Interviewer: A tyrosine flanked by leucines marks a helical face on our target, a blue-light sensor using FAD from Sphingomonas gellani.

The target sequence is MLTQIVYQSRAAQPLTRRGYDELLRECRRRNAGDGITGLLVSDGLTFLQAFEGPTDAATACLARIASDRRHHSIVMIRKVDVPAREFGTFAMLGLLPGLAEASSFVDRTKEAVEDVYSPSLQALFIGYATLGRSKMPQLRSL

The starting minibinder, 94 residues long, is DDDNEVLVVVQITPNPETGKLDVFAFILIPAGLELTPDAEITVTISLDDVKVTLKYTDKDDNEKTIVVTSDDFDGAITVKDPDGTITVFIPVVL

Predicted starting complex, target first:
Amino acid sequence: MLTQIVYQSRAAQPLTRRGYDELLRECRRRNAGDGITGLLVSDGLTFLQAFEGPTDAATACLARIASDRRHHSIVMIRKVDVPAREFGTFAMLGLLPGLAEASSFVDRTKEAVEDVYSPSLQALFIGYATLGRSKMPQLRSL
Amino acid sequence: DDDNEVLVVVQITPNPETGKLDVFAFILIPAGLELTPDAEITVTISLDDVKVTLKYTDKDDNEKTIVVTSDDFDGAITVKDPDGTITVFIPVVL
């Protein structure tokens, strides 16, 4: 049985591109052996993450996230059992404004969630990316 | 120019054991806007109205109350999931 978890949090420090890339590499390394897949989106000051996997692995992942000092003020949005993966293409896909890509942050987020069964989960990530777009100039100074 | 815009998210799930609606609400807070940890969201649902009350303490230690009613739901998006959960995304300027 797969468990899917979604949460929002606040970064302890404004993110740099290097810091975010290091975070993603750690997530991917830890997740690869545990069968965790997901999406991590950040506007540079907050995080919105969905991840899914076998229930014991997902629970252990959540415990690591809860003790991670790189963020705080965690709000649990969703914890449900799912019959199939919705983010199964990626060990952890990471999105951040200002990456050197052809598509906008909002468009990349829409693509990342286009196959998600839950319309509310799609809307959550798209809404988050839309709010974060308005703050992109402030993030570049970091 | 909407530096204080937030997205209030209300999830309403039918509970077959109680015959009632379970309500969960939270706020997507954009970069640069802070709320104190004691912020509260209250959602009241009646036949004619949905009312969302946000109570928080600002950085100057002033208590604030913002009330959003169905008349203010211009721009709100309602989404229904296959399990019967209804999610309402309400843009609010603080």
């Amino acid at each position: 049985m797969l468990t899917q978890i979604v949460y929002q949090s606040r970064a302890a420090q404004p993110l740099t591109r290097r810091g975010y890339d290091e975070l993603l590499r750690e997530c991917r390394r830890r997740n690869a052996g545990d069968g965790i897949t997901g999406l991590l989106v950040s506007d540079g000051l907050t995080f919105l993450q969905a991840f899914e996997g076998p229930t014991d692995a997902a629970t252990a992942c959540l415990a690591r996230i809860a003790s991670d000092r790189r963020h705080h003020s965690i709000v649990m949005i969703r914890k449900v059992d799912v019959p199939a993966r919705e983010f199964g293409t990626f060990a952890m896909l990471g999105l951040l404004p200002g990456l050197a890509e052809a598509s906008s942050f909002v468009d990349r987020t829409k693509e990342a969630v286009e196959d998600v069964y839950s319309p509310s989960l799609q809307a959550l990530f798209i809404g988050y990316a839309t709010l974060g777009r308005s703050k992109m100039p402030q993030l570049r100074s970091l | 120019d909407d530096d204080n815009e937030v997205l209030v998210v209300v999830q309403i799930t039918p509970n077959p054991e109680t015959g009632k609606l379970d309500v969960f609400a939270f706020i997507l807070i954009p970069a640069g806007l802070e709320l104190t940890p004691d912020a509260e969201i209250t959602v009241t649902i009646s036949l004619d109205d949905v009312k969302v009350t946000l109570k928080y303490t600002d950085k100057d230690d002033n208590e604030k109350t913002i009330v959003v009613t169905s008349d203010d739901f211009d721009g709100a998006i309602t989404v229904k999931d296959p399990d019967g959960t209804i999610t309402v995304f309400i843009p609010v300027v603080l």

How do they meet?

Designer: The binder's Leu28 rests against that tyrosine, Tyr128, and nearby Leu124. Its second strand also hydrogen-bonds to target Gln8, while its sixth and seventh strands cover the target from Ser118 to Leu124. All structures and binding changes here are computed, and none is confirmed by measurement.

Interviewer: Does E5P+V79I+F89I sacrifice binding strength?

Designer: Yes, predicted strength falls sharply. In the starting binder, Glu5 lies against target Leu131, Val79 against Pro119 and Ser120, and Phe89 against Ala123 and Leu124. The variant has no reliable pose. Losing the broad aromatic ring may matter, but the mutations cannot be separated.

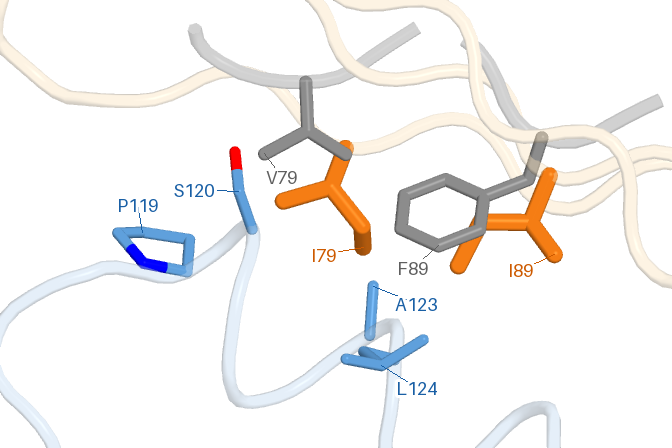
V79I+F89I beside target Pro119, Ser120, Ala123 and Leu124, with old side chains gray, new ones orange and target residues blue. Each close-up shows one of several predicted models, with close polar atoms joined by dashes; the text follows the consensus of the predictions, so the two can differ.

Interviewer: Will I27H+L33Q+V79I let the binder engage the target more strongly?

Designer: No, about as strongly in the prediction, so the start remains the incumbent. His27 keeps the backbone hydrogen bond to target Gln8, and Ile79 covers the same residues as valine. Gln33 loses the backbone bond to target Arg10, while binder Pro37 gains contact with target Ser73.

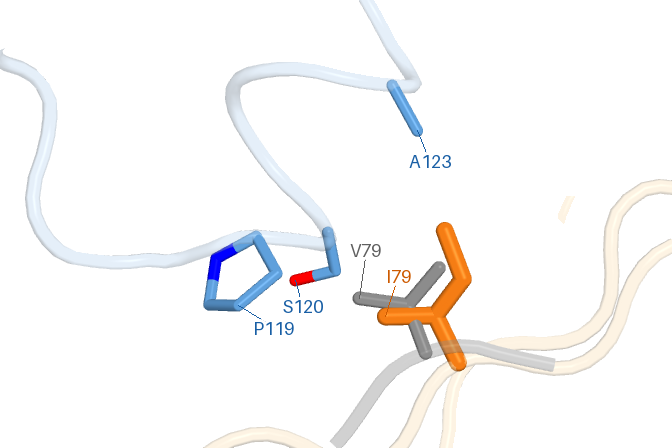
V79I beside target Pro119, Ser120 and Ala123.

Interviewer: Does L28Y+F89W outperform the incumbent?

Designer: No, it is predicted to underperform badly, with no dependable placement. Binder Leu28 and Phe89 both touch target Leu124, and larger rings may not fit against that helix.

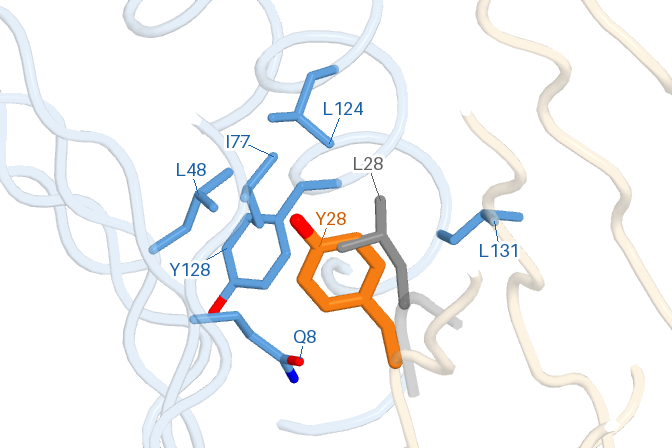
L28Y among target Gln8, Leu124, Tyr128 and Leu131.

Interviewer: How does binding shift, if at all, with I29K+L33V?

Designer: Predicted binding shifts upward, and this variant becomes the incumbent. In the binder's loop, Val33 preserves the backbone bond to target Arg10. Ile29 only grazes target Gln8 and Thr46, and its replacement puts a positive charge near the positive Arg10. These contacts don't explain the gain.

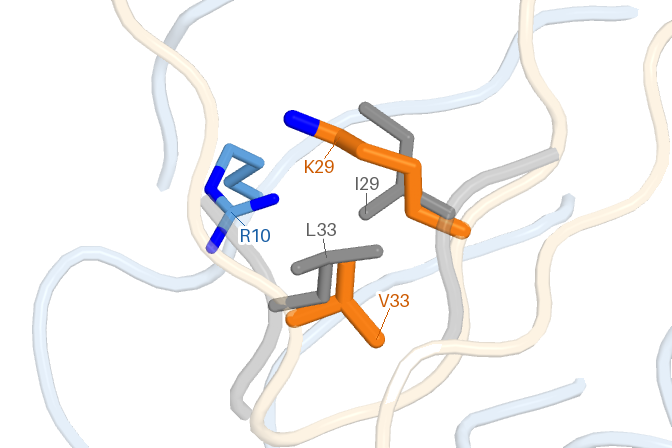
I29K+L33V beside target Arg10.

Interviewer: Would N4D+Q11M+V33R help or hurt the interaction?

Designer: Neither, really, as modelled, so the incumbent stays. Met11 on the first strand settles against target Ile77, which glutamine only brushes. However, Arg33 gives up the backbone bond to target Arg10, and Asp4 loses a faint touch on Lys135. Gains and losses may cancel.

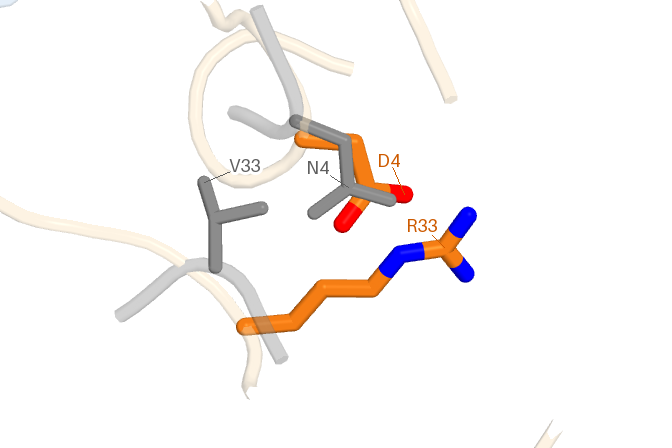
V33R+N4D, with no target residue close enough to be drawn.

Interviewer: Is I27V+L28E+K80Q harmful or helpful to the complex?

Designer: Very harmful, the prediction says, and no credible pose emerges. In the incumbent, Ile27 bonds to target Gln8 through its backbone, and Lys80 hardly reaches Pro119. The likelier problem is Glu28, which would bring a charge against the target's hydrophobic Leu124 and Tyr128.

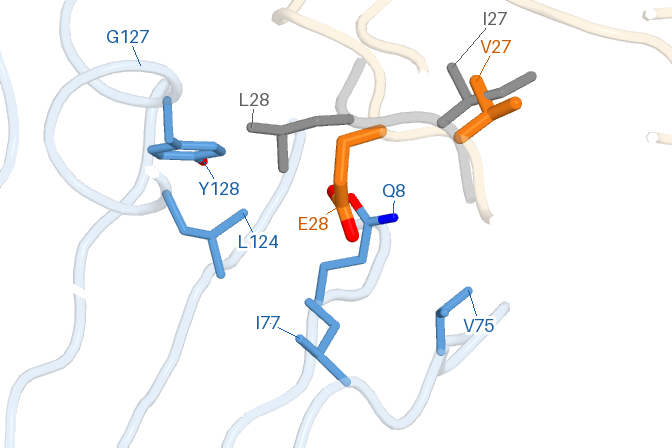
L28E+I27V laid onto the earlier design's pose, near target Gln8, Leu124 and Tyr128.

Interviewer: Does F24Y+K29Q+F89H sacrifice binding strength?

Designer: Yes, a great deal of predicted strength, and the placement becomes uncertain. Gln29 removes the like charge near target Arg10, but the other mutations add polarity where Phe24 meets target Met76 and Phe89 meets Ala123 and Leu124. That may outweigh any relief.

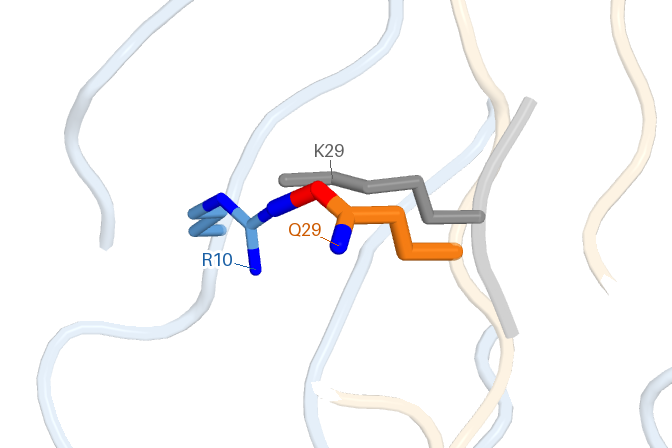
K29Q beside target Arg10.

Interviewer: Will F24V+F26M+I27T let the binder engage more strongly?

Designer: No, far less strongly by prediction, with no trustworthy pose. On the incumbent's second strand, Phe24 touches target Met76, Phe26 spans Val75, Ile77 and Leu124, and Ile27 bonds to Gln8. Removing both rings plausibly leaves that hydrophobic surface poorly covered.

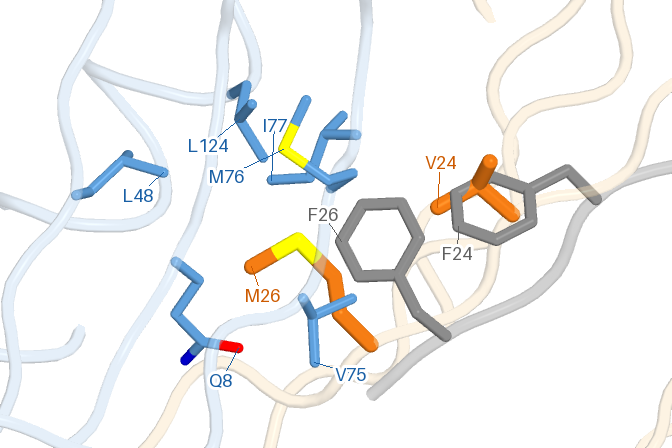
F26M+F24V near target Val75, Met76, Ile77 and Leu124.

Interviewer: Is it correct to say that N4M+F24H outperforms the incumbent?

Designer: No, computed performance is on par, and neither mutation is kept. His24 trades packing on target Met76 for a hydrogen bond to its backbone, so this position seems to tolerate a polar ring. Met4 finds no steady partner, where asparagine skims target Lys135.

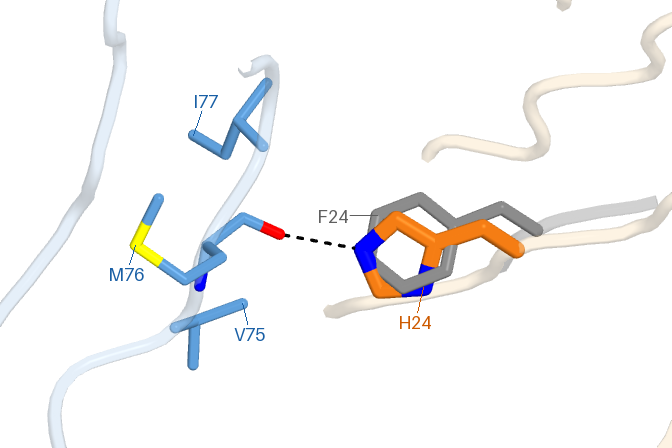
F24H beside target Val75, Met76 and Ile77.

Interviewer: How does binding shift with E5K+K29V+A31G?

Designer: Upward in the prediction, giving a new incumbent. Val29 removes the positive charge beside target Arg10 and gains a backbone bond to Gln8, a plausible source of the improvement. Lys5 still leans on target Leu131 and Gly31 keeps the backbone bond to Asp43, though binder Phe26 slips off target Val75.

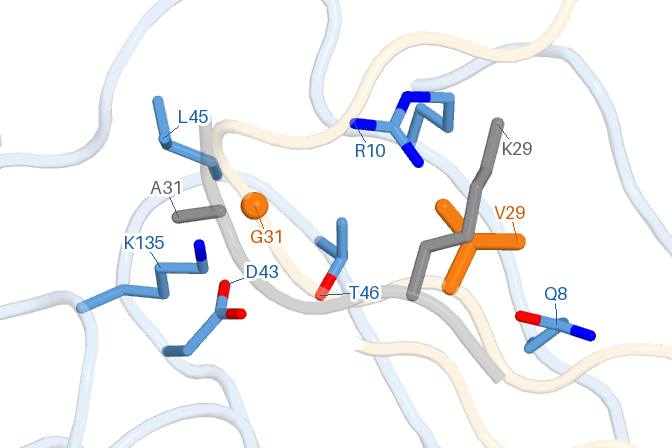
K29V+A31G near target Gln8, Arg10 and Asp43.

Interviewer: Would G31Y+F89Y help or hurt?

Designer: It is predicted to hurt badly. Tyr31 adds packing on target Leu45, Met136 and Pro137, and Tyr89 bonds to the backbone of Ser120 but leaves Leu124. Meanwhile, binder Val29 and Val33 lose their backbone bonds to target Gln8 and Arg10. The new contacts apparently cannot replace the old ones.

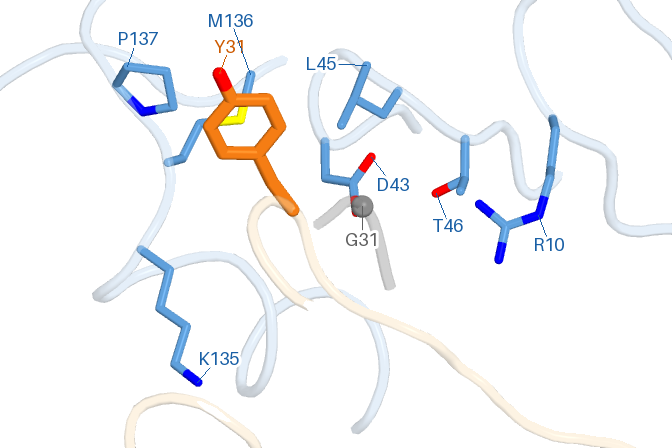
G31Y near target Asp43, Leu45, Met136 and Pro137.

Interviewer: Is L7V+L28M+F89H harmful or helpful?

Designer: Harmful, as modelled. Position 7 moves from target Gly127 to Leu131, Met28 keeps Leu124 and Tyr128 while trading Gln8 for Leu131, and His89 still covers Ala123 and Leu124. Histidine may suit that nonpolar patch less well, and binder Val29 also loses its bond to target Gln8.

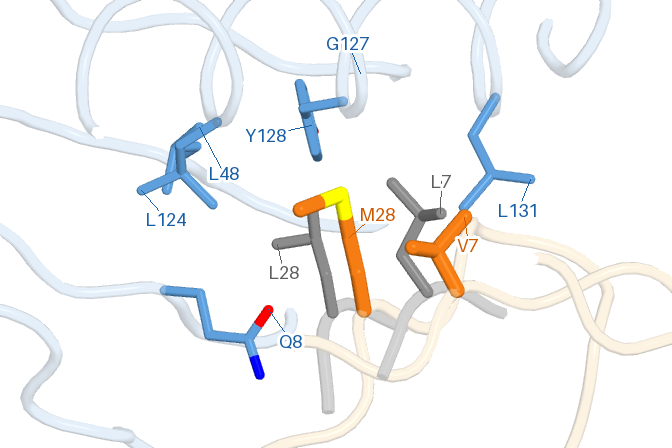
L28M+L7V near target Leu124, Gly127, Tyr128 and Leu131.

Interviewer: Does K5W+L7W+L28R sacrifice binding strength?

Designer: Yes, the predicted loss is large, and the pose is unresolved. Binder Lys5 and Leu7 lie against target Leu131 and Gly127, where tryptophans could crowd the helix. Arg28 would also put a charge where leucine meets target Leu124 and Tyr128.

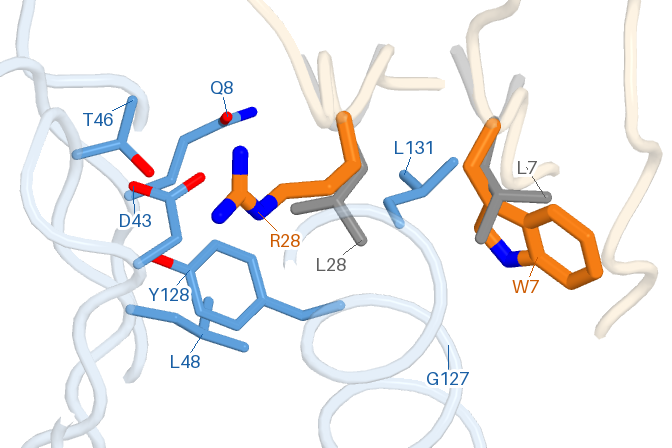
L28R+L7W laid onto the earlier design's pose, near target Gly127, Tyr128 and Leu131.

Interviewer: Will F26L+L28H let the binder engage more strongly?

Designer: No, it is expected to engage far less strongly, and has no convincing placement. Binder Phe26 and Leu28 converge on target Leu124 while reaching Ile77 and Tyr128 respectively. Shrinking one and making the other polar probably undermines this hydrophobic centre.

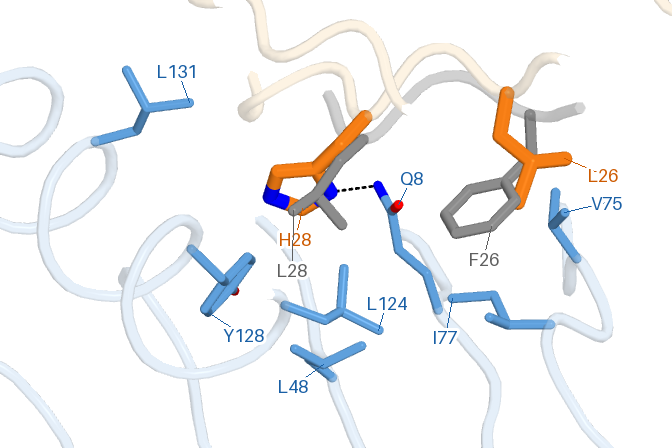
L28H+F26L near target Ile77, Leu124 and Tyr128.

Interviewer: Does D3H+I27F+V29A outperform the incumbent?

Designer: No, it underperforms in the prediction. Phe27 retains its backbone bond to target Gln8, but His3 loses one to Lys135, Ala29 to Gln8, and the unchanged Val33 to Arg10. Side chains may be helping to hold these loops where their backbones can bond.

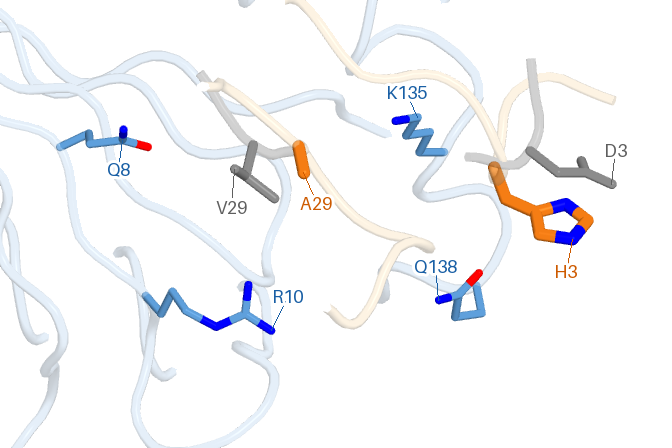
V29A+D3H near target Gln8, Arg10 and Lys135.

Interviewer: How does binding shift with P37L+I45S+K80E?

Designer: Predicted binding shifts upward, and the variant becomes the incumbent. Binder positions 37 and 45 have no steady target contact before or after, and position 80 still only grazes target Pro119, so direct contacts offer no explanation. Elsewhere, binder Phe26 regains target Val75, and Lys5 exchanges packing on Leu131 for a backbone bond to Lys135.

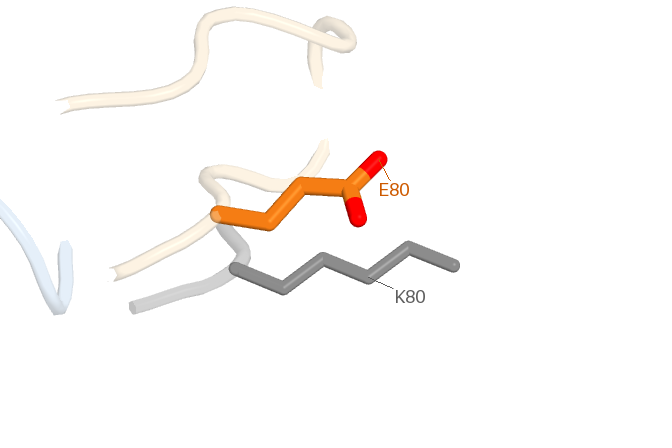
K80E, with no target residue close enough to be drawn.

Interviewer: Would K5R+L28Y+E80R help or hurt?

Designer: It hurts predicted binding greatly, leaving no reliable pose. Lys5 bonds to target Lys135 through the backbone, and Glu80 scarcely meets Pro119. Suspicion again falls on a bulky tyrosine replacing leucine against target Leu124 and Tyr128, though it is not isolated.

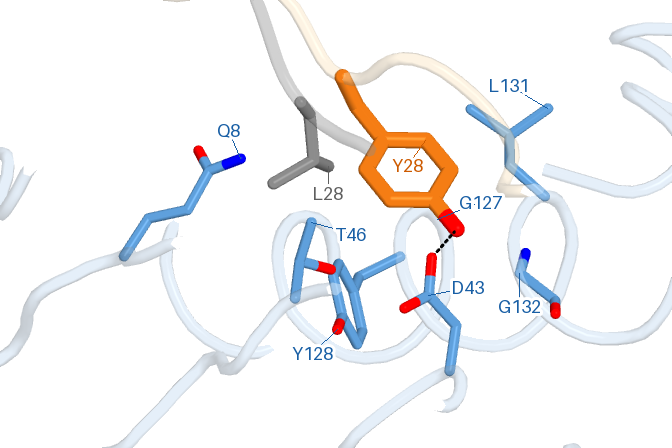
L28Y near target Gln8, Gly127, Tyr128 and Leu131.

Interviewer: Which design comes out best overall?

Designer: The one carrying E5K+I29V+A31G+L33V+P37L+I45S+K80E, predicted to bind far better than the start, with a confidently modelled interface.

Its sequence is DDDNKVLVVVQITPNPETGKLDVFAFILVPGGVELTLDAEITVTSSLDDVKVTLKYTDKDDNEKTIVVTSDDFDGAITVEDPDGTITVFIPVVL

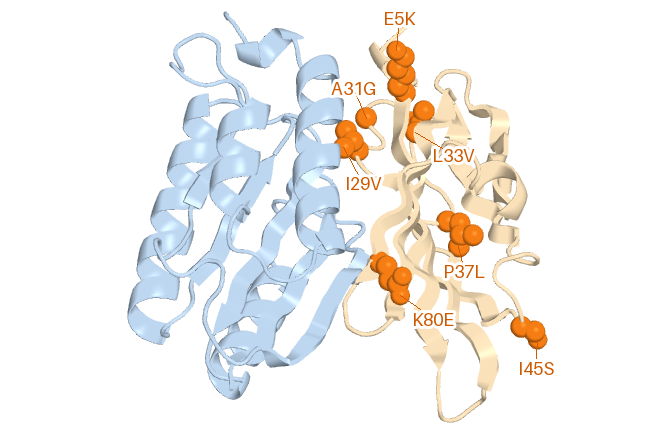
The final complex, with the target pale blue, the binder pale orange and side chains that differ from the start as orange spheres.

Interviewer: What does this target want from a binder?

Designer: The predictions favor a hydrophobic centre, with binder Phe26 across target Val75, Ile77 and Leu124, Leu28 against Leu124 and Tyr128, and Phe89 over Ala123 and Leu124. Every variant that alters one of these fares worse, although always with accompanying mutations. Binder Leu7 and Val79 extend the nonpolar cover along the helix.

Around that centre, they favor backbone hydrogen bonds from binder positions 27 and 29 to target Gln8, and from 31 and 33 to Arg10. Compact Val29, Gly31 and Val33 suit that loop, while positions 24 and 27 appear to tolerate histidine. At the edges, binder Glu34 forms a salt bridge with target Arg10, Asp81 bonds to Ser118 and Ser120, and Thr87 also bonds to Ser120.

The predictions argue against charge or rings at binder position 28, against replacing the phenylalanines at 26 and 89, and against extra packing that costs the loop its backbone bonds.